Client: The target is a DUF7508 domain-containing protein from Alphaproteobacteria.

Target sequence: MSGLGIREAWRPFNQEAISELSAVLGVYEIGNSTGETLRIGYAGGRSLFGLRSELVDLLNASVPDGCCFRVECNMQYMSRWKELLMDHVARHGSIPPLNPPEDATNIGQLGQRVRGEQL

Starting minibinder: MSKEEKIKKEIYDYLEPYISDVSDGDVEAIVEAAEELQKELDKKYGIKPIDKKSLKKLIKYAKSEGLSPKQIIYAIIDFFEEELYINKNLN

Predicted structure:
Amino acid sequence: MSGLGIREAWRPFNQEAISELSAVLGVYEIGNSTGETLRIGYAGGRSLFGLRSELVDLLNASVPDGCCFRVECNMQYMSRWKELLMDHVARHGSIPPLNPPEDATNIGQLGQRVRGEQL
Amino acid sequence: MSKEEKIKKEIYDYLEPYISDVSDGDVEAIVEAAEELQKELDKKYGIKPIDKKSLKKLIKYAKSEGLSPKQIIYAIIDFFEEELYINKNLN
């Protein structure tokens, strides 16, 4: 459904735009110059300064030139992240290309724990 | 009801009395309740220790944003899931 994605307009992925963010928790998308999603991530309670610090860390890593980003403040960041990621997989057949590969296998671990084993 | 939904409901039901009665600002009581719950969840489901400092920061932030007690519980549930995700990736 068209209402599942992040609703903000894309912004240029650069230090100036990131510095305008507050230290809120939530989810983010990184897209290429044509608006195709390259990464879906979150900033939760373990982040240093929420979305701002997570995106600064990403910018300092190797991300292609000309990328854009958008964010959504959301205190249910893991649930929202899973929703966005699963929607992406339903539409494209895989997680975004810049997501760590383990994101596909590790989402939703609360219900899958068995003592000493993985399901 | 899925296993995930059952676990989330279990967390919700445990924490709700602590938040609805002391929601006006007793962050320490909520953190202590979450720690006690984590011990039981570890025994039942293998949910690893949570980072108390980060949880306290999360709850303070949620309250400063005006979240209701119910919304704070859901944020704590997501914090538990975040801790599980991080711990799995550390192995």

Consultant: All structures and binding outcomes here are predictions from a modeled interface, not measurements.

Client: The first variant has binder replacements E4L and L58F. E4, in helix 1, forms a salt bridge with target K82, and L58, in helix 3, rests on target M75. Is predicted binding an improvement or a regression over the start?

Consultant: An improvement, so this becomes the parent sequence. The pose shifts: L4 meets target L110, F58 lies against target L25, G45, M75 and Y77, and binder E81 takes over the salt bridge. The larger ring probably fills a hydrophobic patch more fully, though either replacement could contribute.

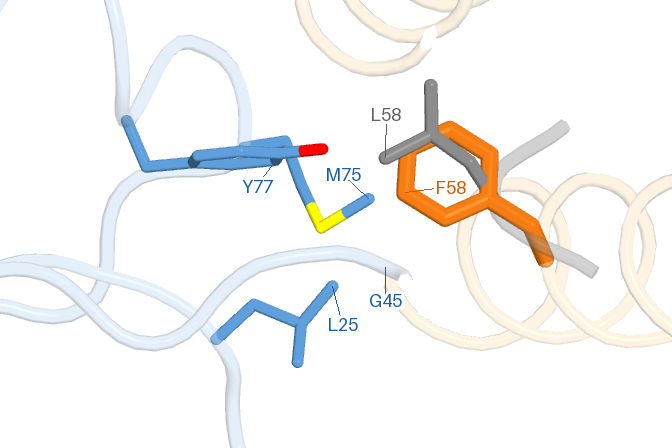
L58F near target L25, G45, M75 and Y77, with the old side chain gray, the new one orange and target residues blue. Throughout, dashed lines are the polar contacts of just the one model drawn; the discussion ignores those that don't recur across predictions.

Client: Next, F58L reverts that ring, and E83Q changes a helix 4 residue salt-bridged to target R46. Is this variant predicted to bind worse than the parent sequence?

Consultant: Yes, much worse. L58 reaches only target L25, and Q83 hydrogen-bonds to R46 without the charge pairing. Both losses plausibly matter.

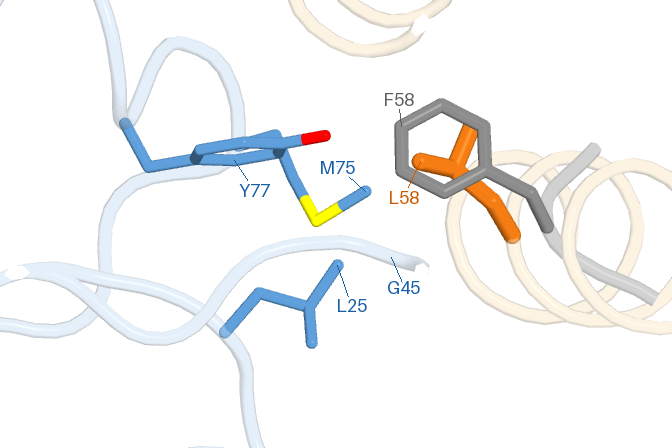
F58L beside target L25, G45, M75 and Y77.

Client: F58A changes the same ring, and E81R changes a helix 4 residue that touches target M78 and pairs with K82. Is the modeled association less stable?

Consultant: Yes, far less, and no reliable pose emerges. Alanine probably leaves the patch uncovered, while arginine would bring a positive charge toward target K82.

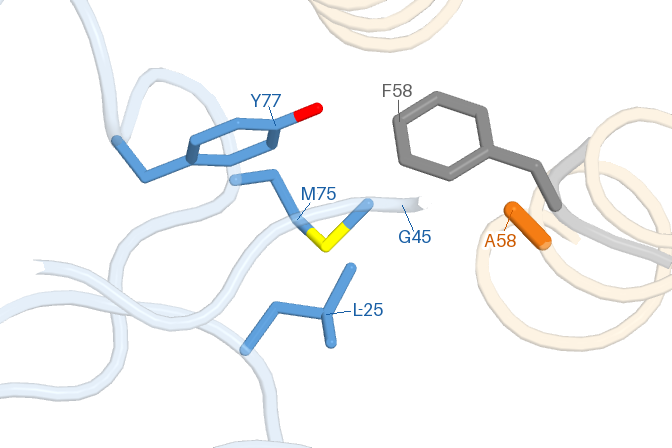
F58A, overlaid on the parent pose, with target L25, G45, M75 and Y77.

Client: D51N alters a loop residue with no steady target contact, and E81S alters the partner of target K82. Is predicted affinity enhanced?

Consultant: No, greatly diminished, and the binder's placement is uncertain. Serine cannot form the salt bridge, a likely cost, although D51N also removes a negative charge.

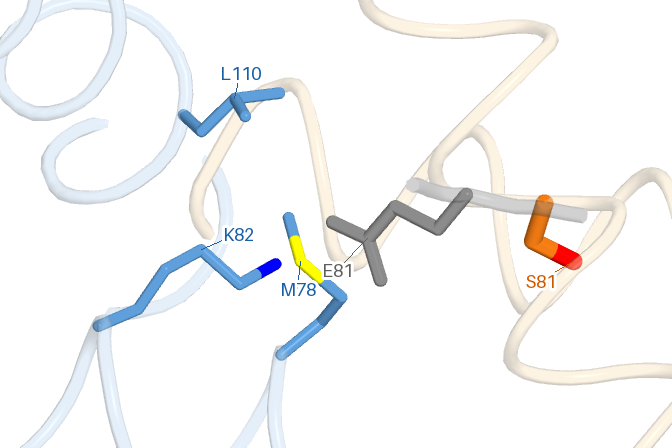
E81S, overlaid on the parent pose, with target M78, K82 and L110.

Client: Take I50M, at a loop position with no lasting target contact, and A75K, where helix 4 sits against target M75. Is computed binding increased, decreased or unchanged?

Consultant: Sharply decreased, with no dependable pose. A long, charged lysine may not fit where alanine lies close to the target, but I50M could also disturb the binder.

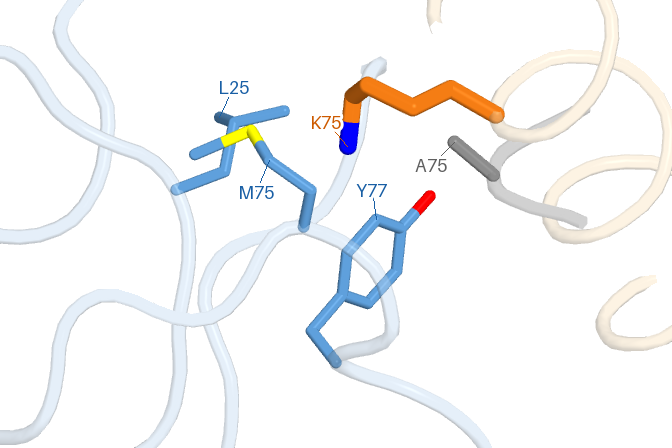
A75K near target L25, M75 and Y77.

Client: Loop residue L67 touches target M75, and I86, in helix 4, touches target R46. After L67A and I86L, does predicted binding go down?

Consultant: Yes, a long way. Both new residues keep their partners, but binder F58 and Y61 lose target M75, and binder F79 loses R46. The original side chains may help hold their neighbors in place.

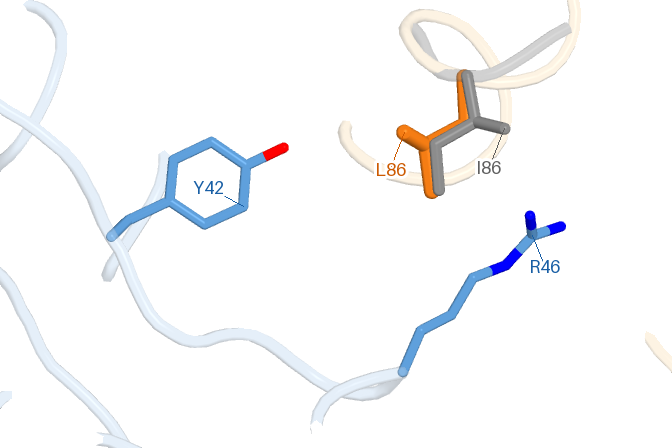
I86L beside target Y42 and R46.

Client: Now F58L, at the hydrophobic patch, comes with D78Y. D78, in helix 4, hydrogen-bonds to the backbone of target Y77, M78 and S79, and to the S79 side chain. Is that a predicted improvement or regression?

Consultant: A large regression, without a trustworthy pose. A compact carboxylate suits a run of backbone NH groups, and tyrosine probably cannot substitute. Losing the F58 ring may add to the cost.

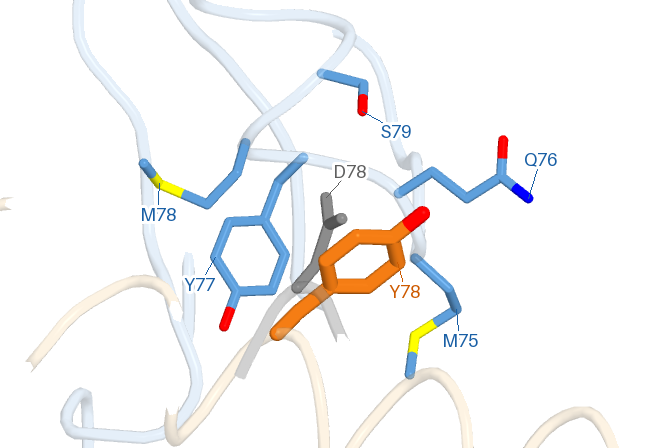
D78Y with target M75, Q76, Y77, M78 and S79.

Client: L4Y changes the leucine on target L110, and I86L the isoleucine on target R46. Is this variant expected to bind worse?

Consultant: Yes, much worse. Y4 only grazes target Q109, while L86 still meets R46. Tyrosine may fit poorly by L110, but the effect of I86L cannot be separated out.

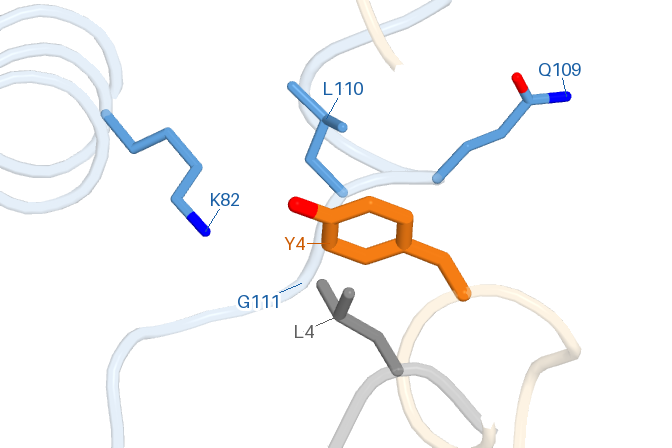
L4Y near target K82, Q109, L110 and G111.

Client: D78Q changes the backbone-binding aspartate. Y85I changes a helix 4 tyrosine that lies against target M78, W81 and N106 and hydrogen-bonds to D103 and N106. Is the predicted complex less stable?

Consultant: Yes, far less, and the pose is unresolved. Glutamine is longer than aspartate and neutral, and isoleucine has neither ring nor hydroxyl, so both sets of hydrogen bonds are probably disrupted.

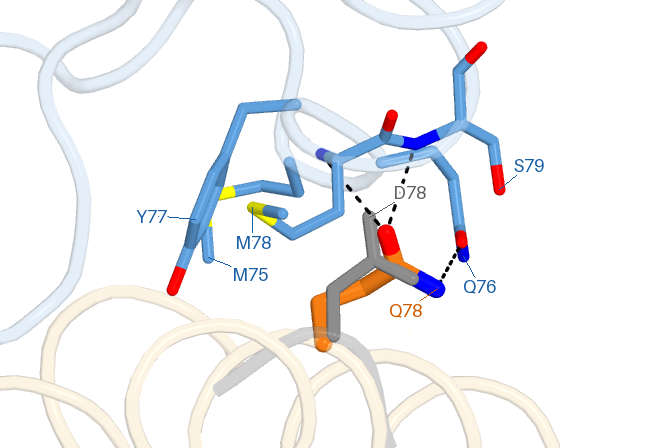
D78Q with target M75, Q76, Y77, M78 and S79.

Client: L4D and F58I alter the residues on target L110 and the patch around M75. Is modeled affinity enhanced?

Consultant: No, greatly diminished. The pose shifts, D4 merely brushes target G108 and L110, and I58 keeps G45 and Y77 but loses L25 and M75. New hydrogen bonds from binder S54 and K57 to the target backbone apparently cannot offset the poorer hydrophobic fit.

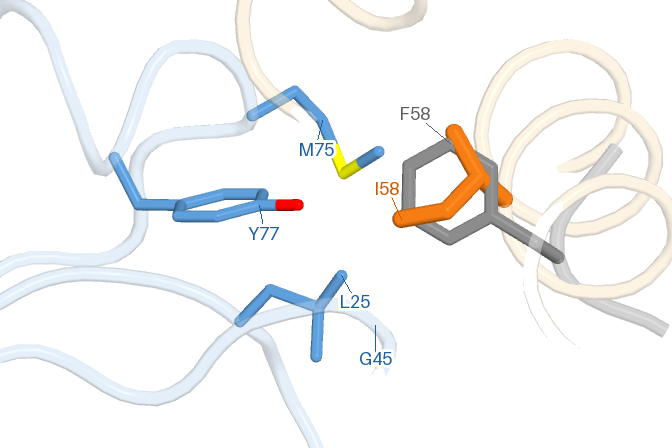
F58I beside target L25, G45, M75 and Y77.

Client: E5, in helix 1, skims target V114, and I50 has no steady partner. How would you classify predicted binding with E5Y and I50W?

Consultant: Decreased. Y5 meets target R113 and V114, and W50 meets R46, but the pose moves, and binder D78 and F79 lose their packing against Y77 and R46, respectively. The peripheral gains may come at the center's expense.

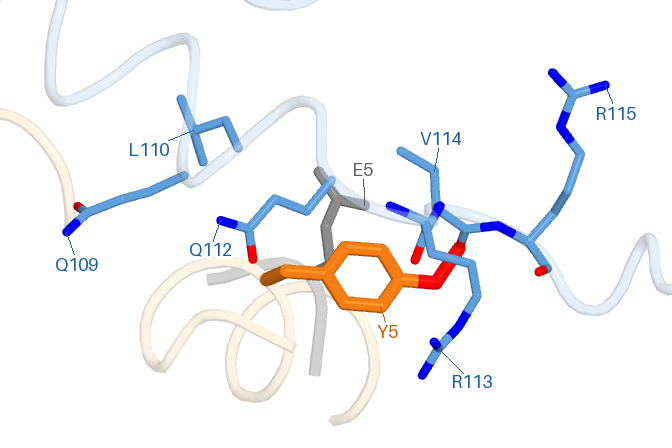
E5Y near target Q109, L110 and Q112 through R115, with the old binder overlaid on the new pose.

Client: In helix 3, K57 grazes target L48, and Y61 rests on target L25 and M75. After K57Y and Y61L, does predicted binding fall?

Consultant: No, it rises, and this variant becomes the parent sequence. Y57 has no steady target contact, L61 keeps L25 and M75, and binder E65 now reaches M75. Leucine may fit this surface more comfortably, but the contacts don't show which replacement helps.

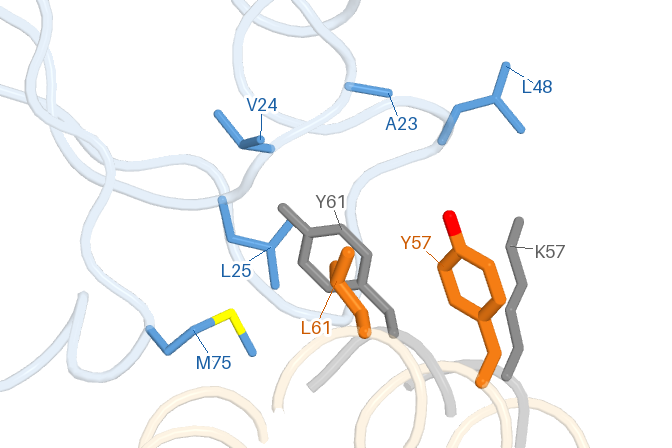
Y61L and K57Y with target A23, V24, L25, L48 and M75.

Client: F79, in helix 4, lies against target G45 and R46 and has a backbone hydrogen bond with Y77. Terminal N91 brushes target Q109. Are F79L and N91H a predicted improvement or regression?

Consultant: A regression. L79 makes only glancing contact with target G45 and Y77, and H91 has no steady partner. Binder F58 loses G45, and binder E82 loses its packing and hydrogen bond with R46, suggesting that the F79 ring supports its neighbors.

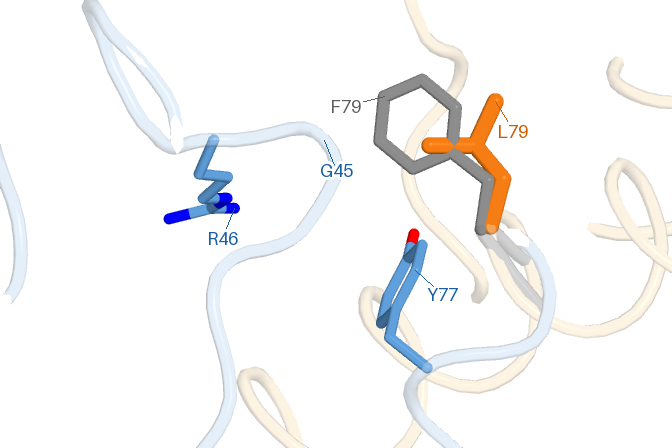
F79L beside target G45, R46 and Y77.

Client: F79M changes that same ring, and E81R the partner of target K82. Is computed binding worse?

Consultant: Yes, much worse, with no credible pose. Flexible methionine may be a poor substitute for a flat ring, and arginine would probably repel K82.

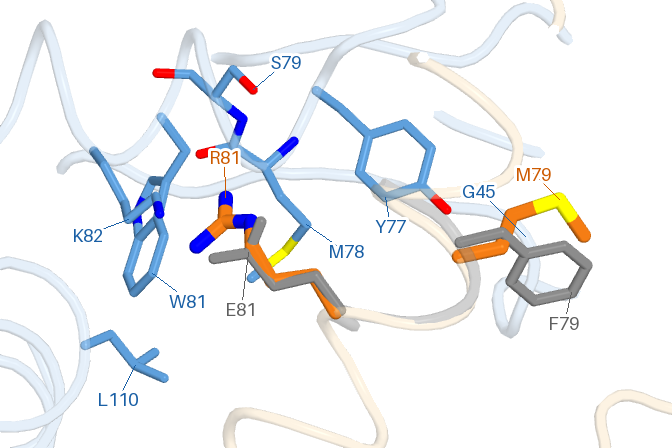
E81R and F79M, overlaid on the parent pose, with target G45, Y77, M78, S79, W81, K82 and L110.

Client: A62E changes a helix 3 residue just touching target M75, and I86L again changes the contact with target R46. Is the modeled association less stable?

Consultant: Yes, far less. E62 still only skims M75, and L86 now scarcely reaches R46, though binder D51 gains a salt bridge there. Every variant with I86L is predicted to bind much worse, hinting that isoleucine's shape matters, but it never appears alone.

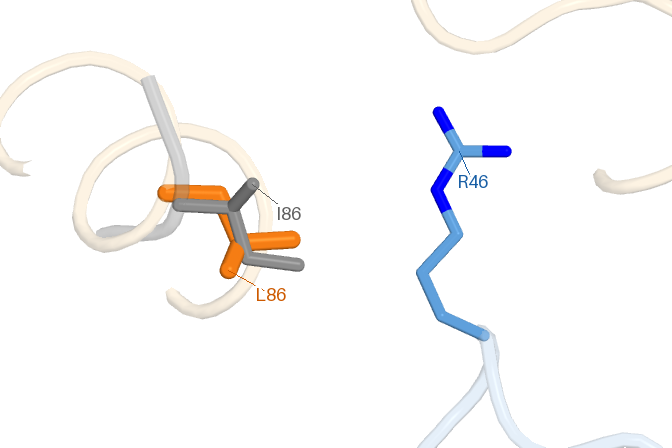
I86L beside target R46.

Client: L4I alters the contact with target L110, and Y85I the tyrosine reaching target M78, W81, N106 and D103. Is predicted affinity enhanced?

Consultant: No, diminished. I4 only grazes L110. I85 touches M78 and L110 but loses W81, N106 and the D103 hydrogen bond, and binder E82 loses its bond to the R46 backbone. Tyrosine's reach and hydroxyl are probably missed.

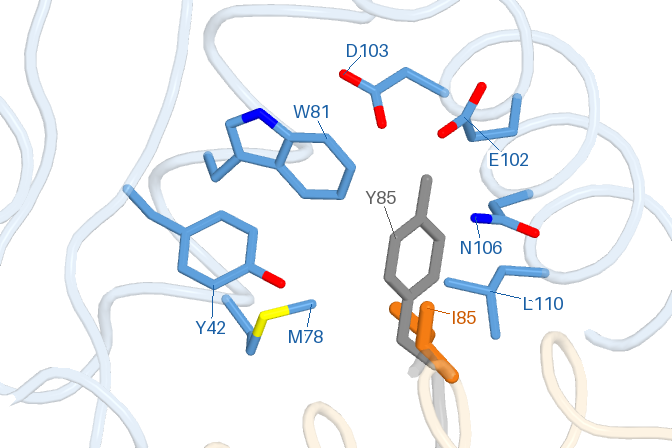
Y85I with target Y42, M78, W81, E102, D103, N106 and L110.

Client: Which design is best overall?

Consultant: The one carrying E4L, K57Y, L58F and Y61L. It has a confidently modeled interface and is predicted to bind far better than the start.

Final sequence: MSKLEKIKKEIYDYLEPYISDVSDGDVEAIVEAAEELQKELDKKYGIKPIDKKSLKYFIKLAKSEGLSPKQIIYAIIDFFEEELYINKNLN

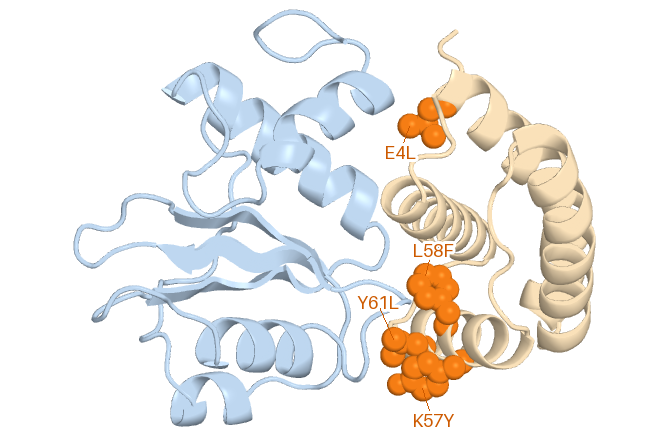
The whole final complex, with the target pale blue, the binder pale orange and side chains differing from the start as orange spheres.

Client: What does this target want from a binder?

Consultant: The predictions favor hydrophobic cover around target L25 and M75, with aromatic F58, leucines at 61 and 67, and a small A75. They also favor L4 against target L110.

Helix 4 carries the polar contacts: D78 for the backbone of target Y77 through S79, E81 for K82, E83 for R46, and Y85 for D103 and the surface by W81. Binder E82, never replaced, hydrogen-bonds to target Y77 and the backbone of G45 and R46. Aromatic F79 and branched I86 are favored beside R46.

The predictions argue against shrinking the rings at 58, 79 and 85, losing the acids at 78, 81 and 83, putting a long, charged residue at 75, or adding peripheral bulk that shifts the pose. Since all replacements come in pairs, each single-position preference remains an inference.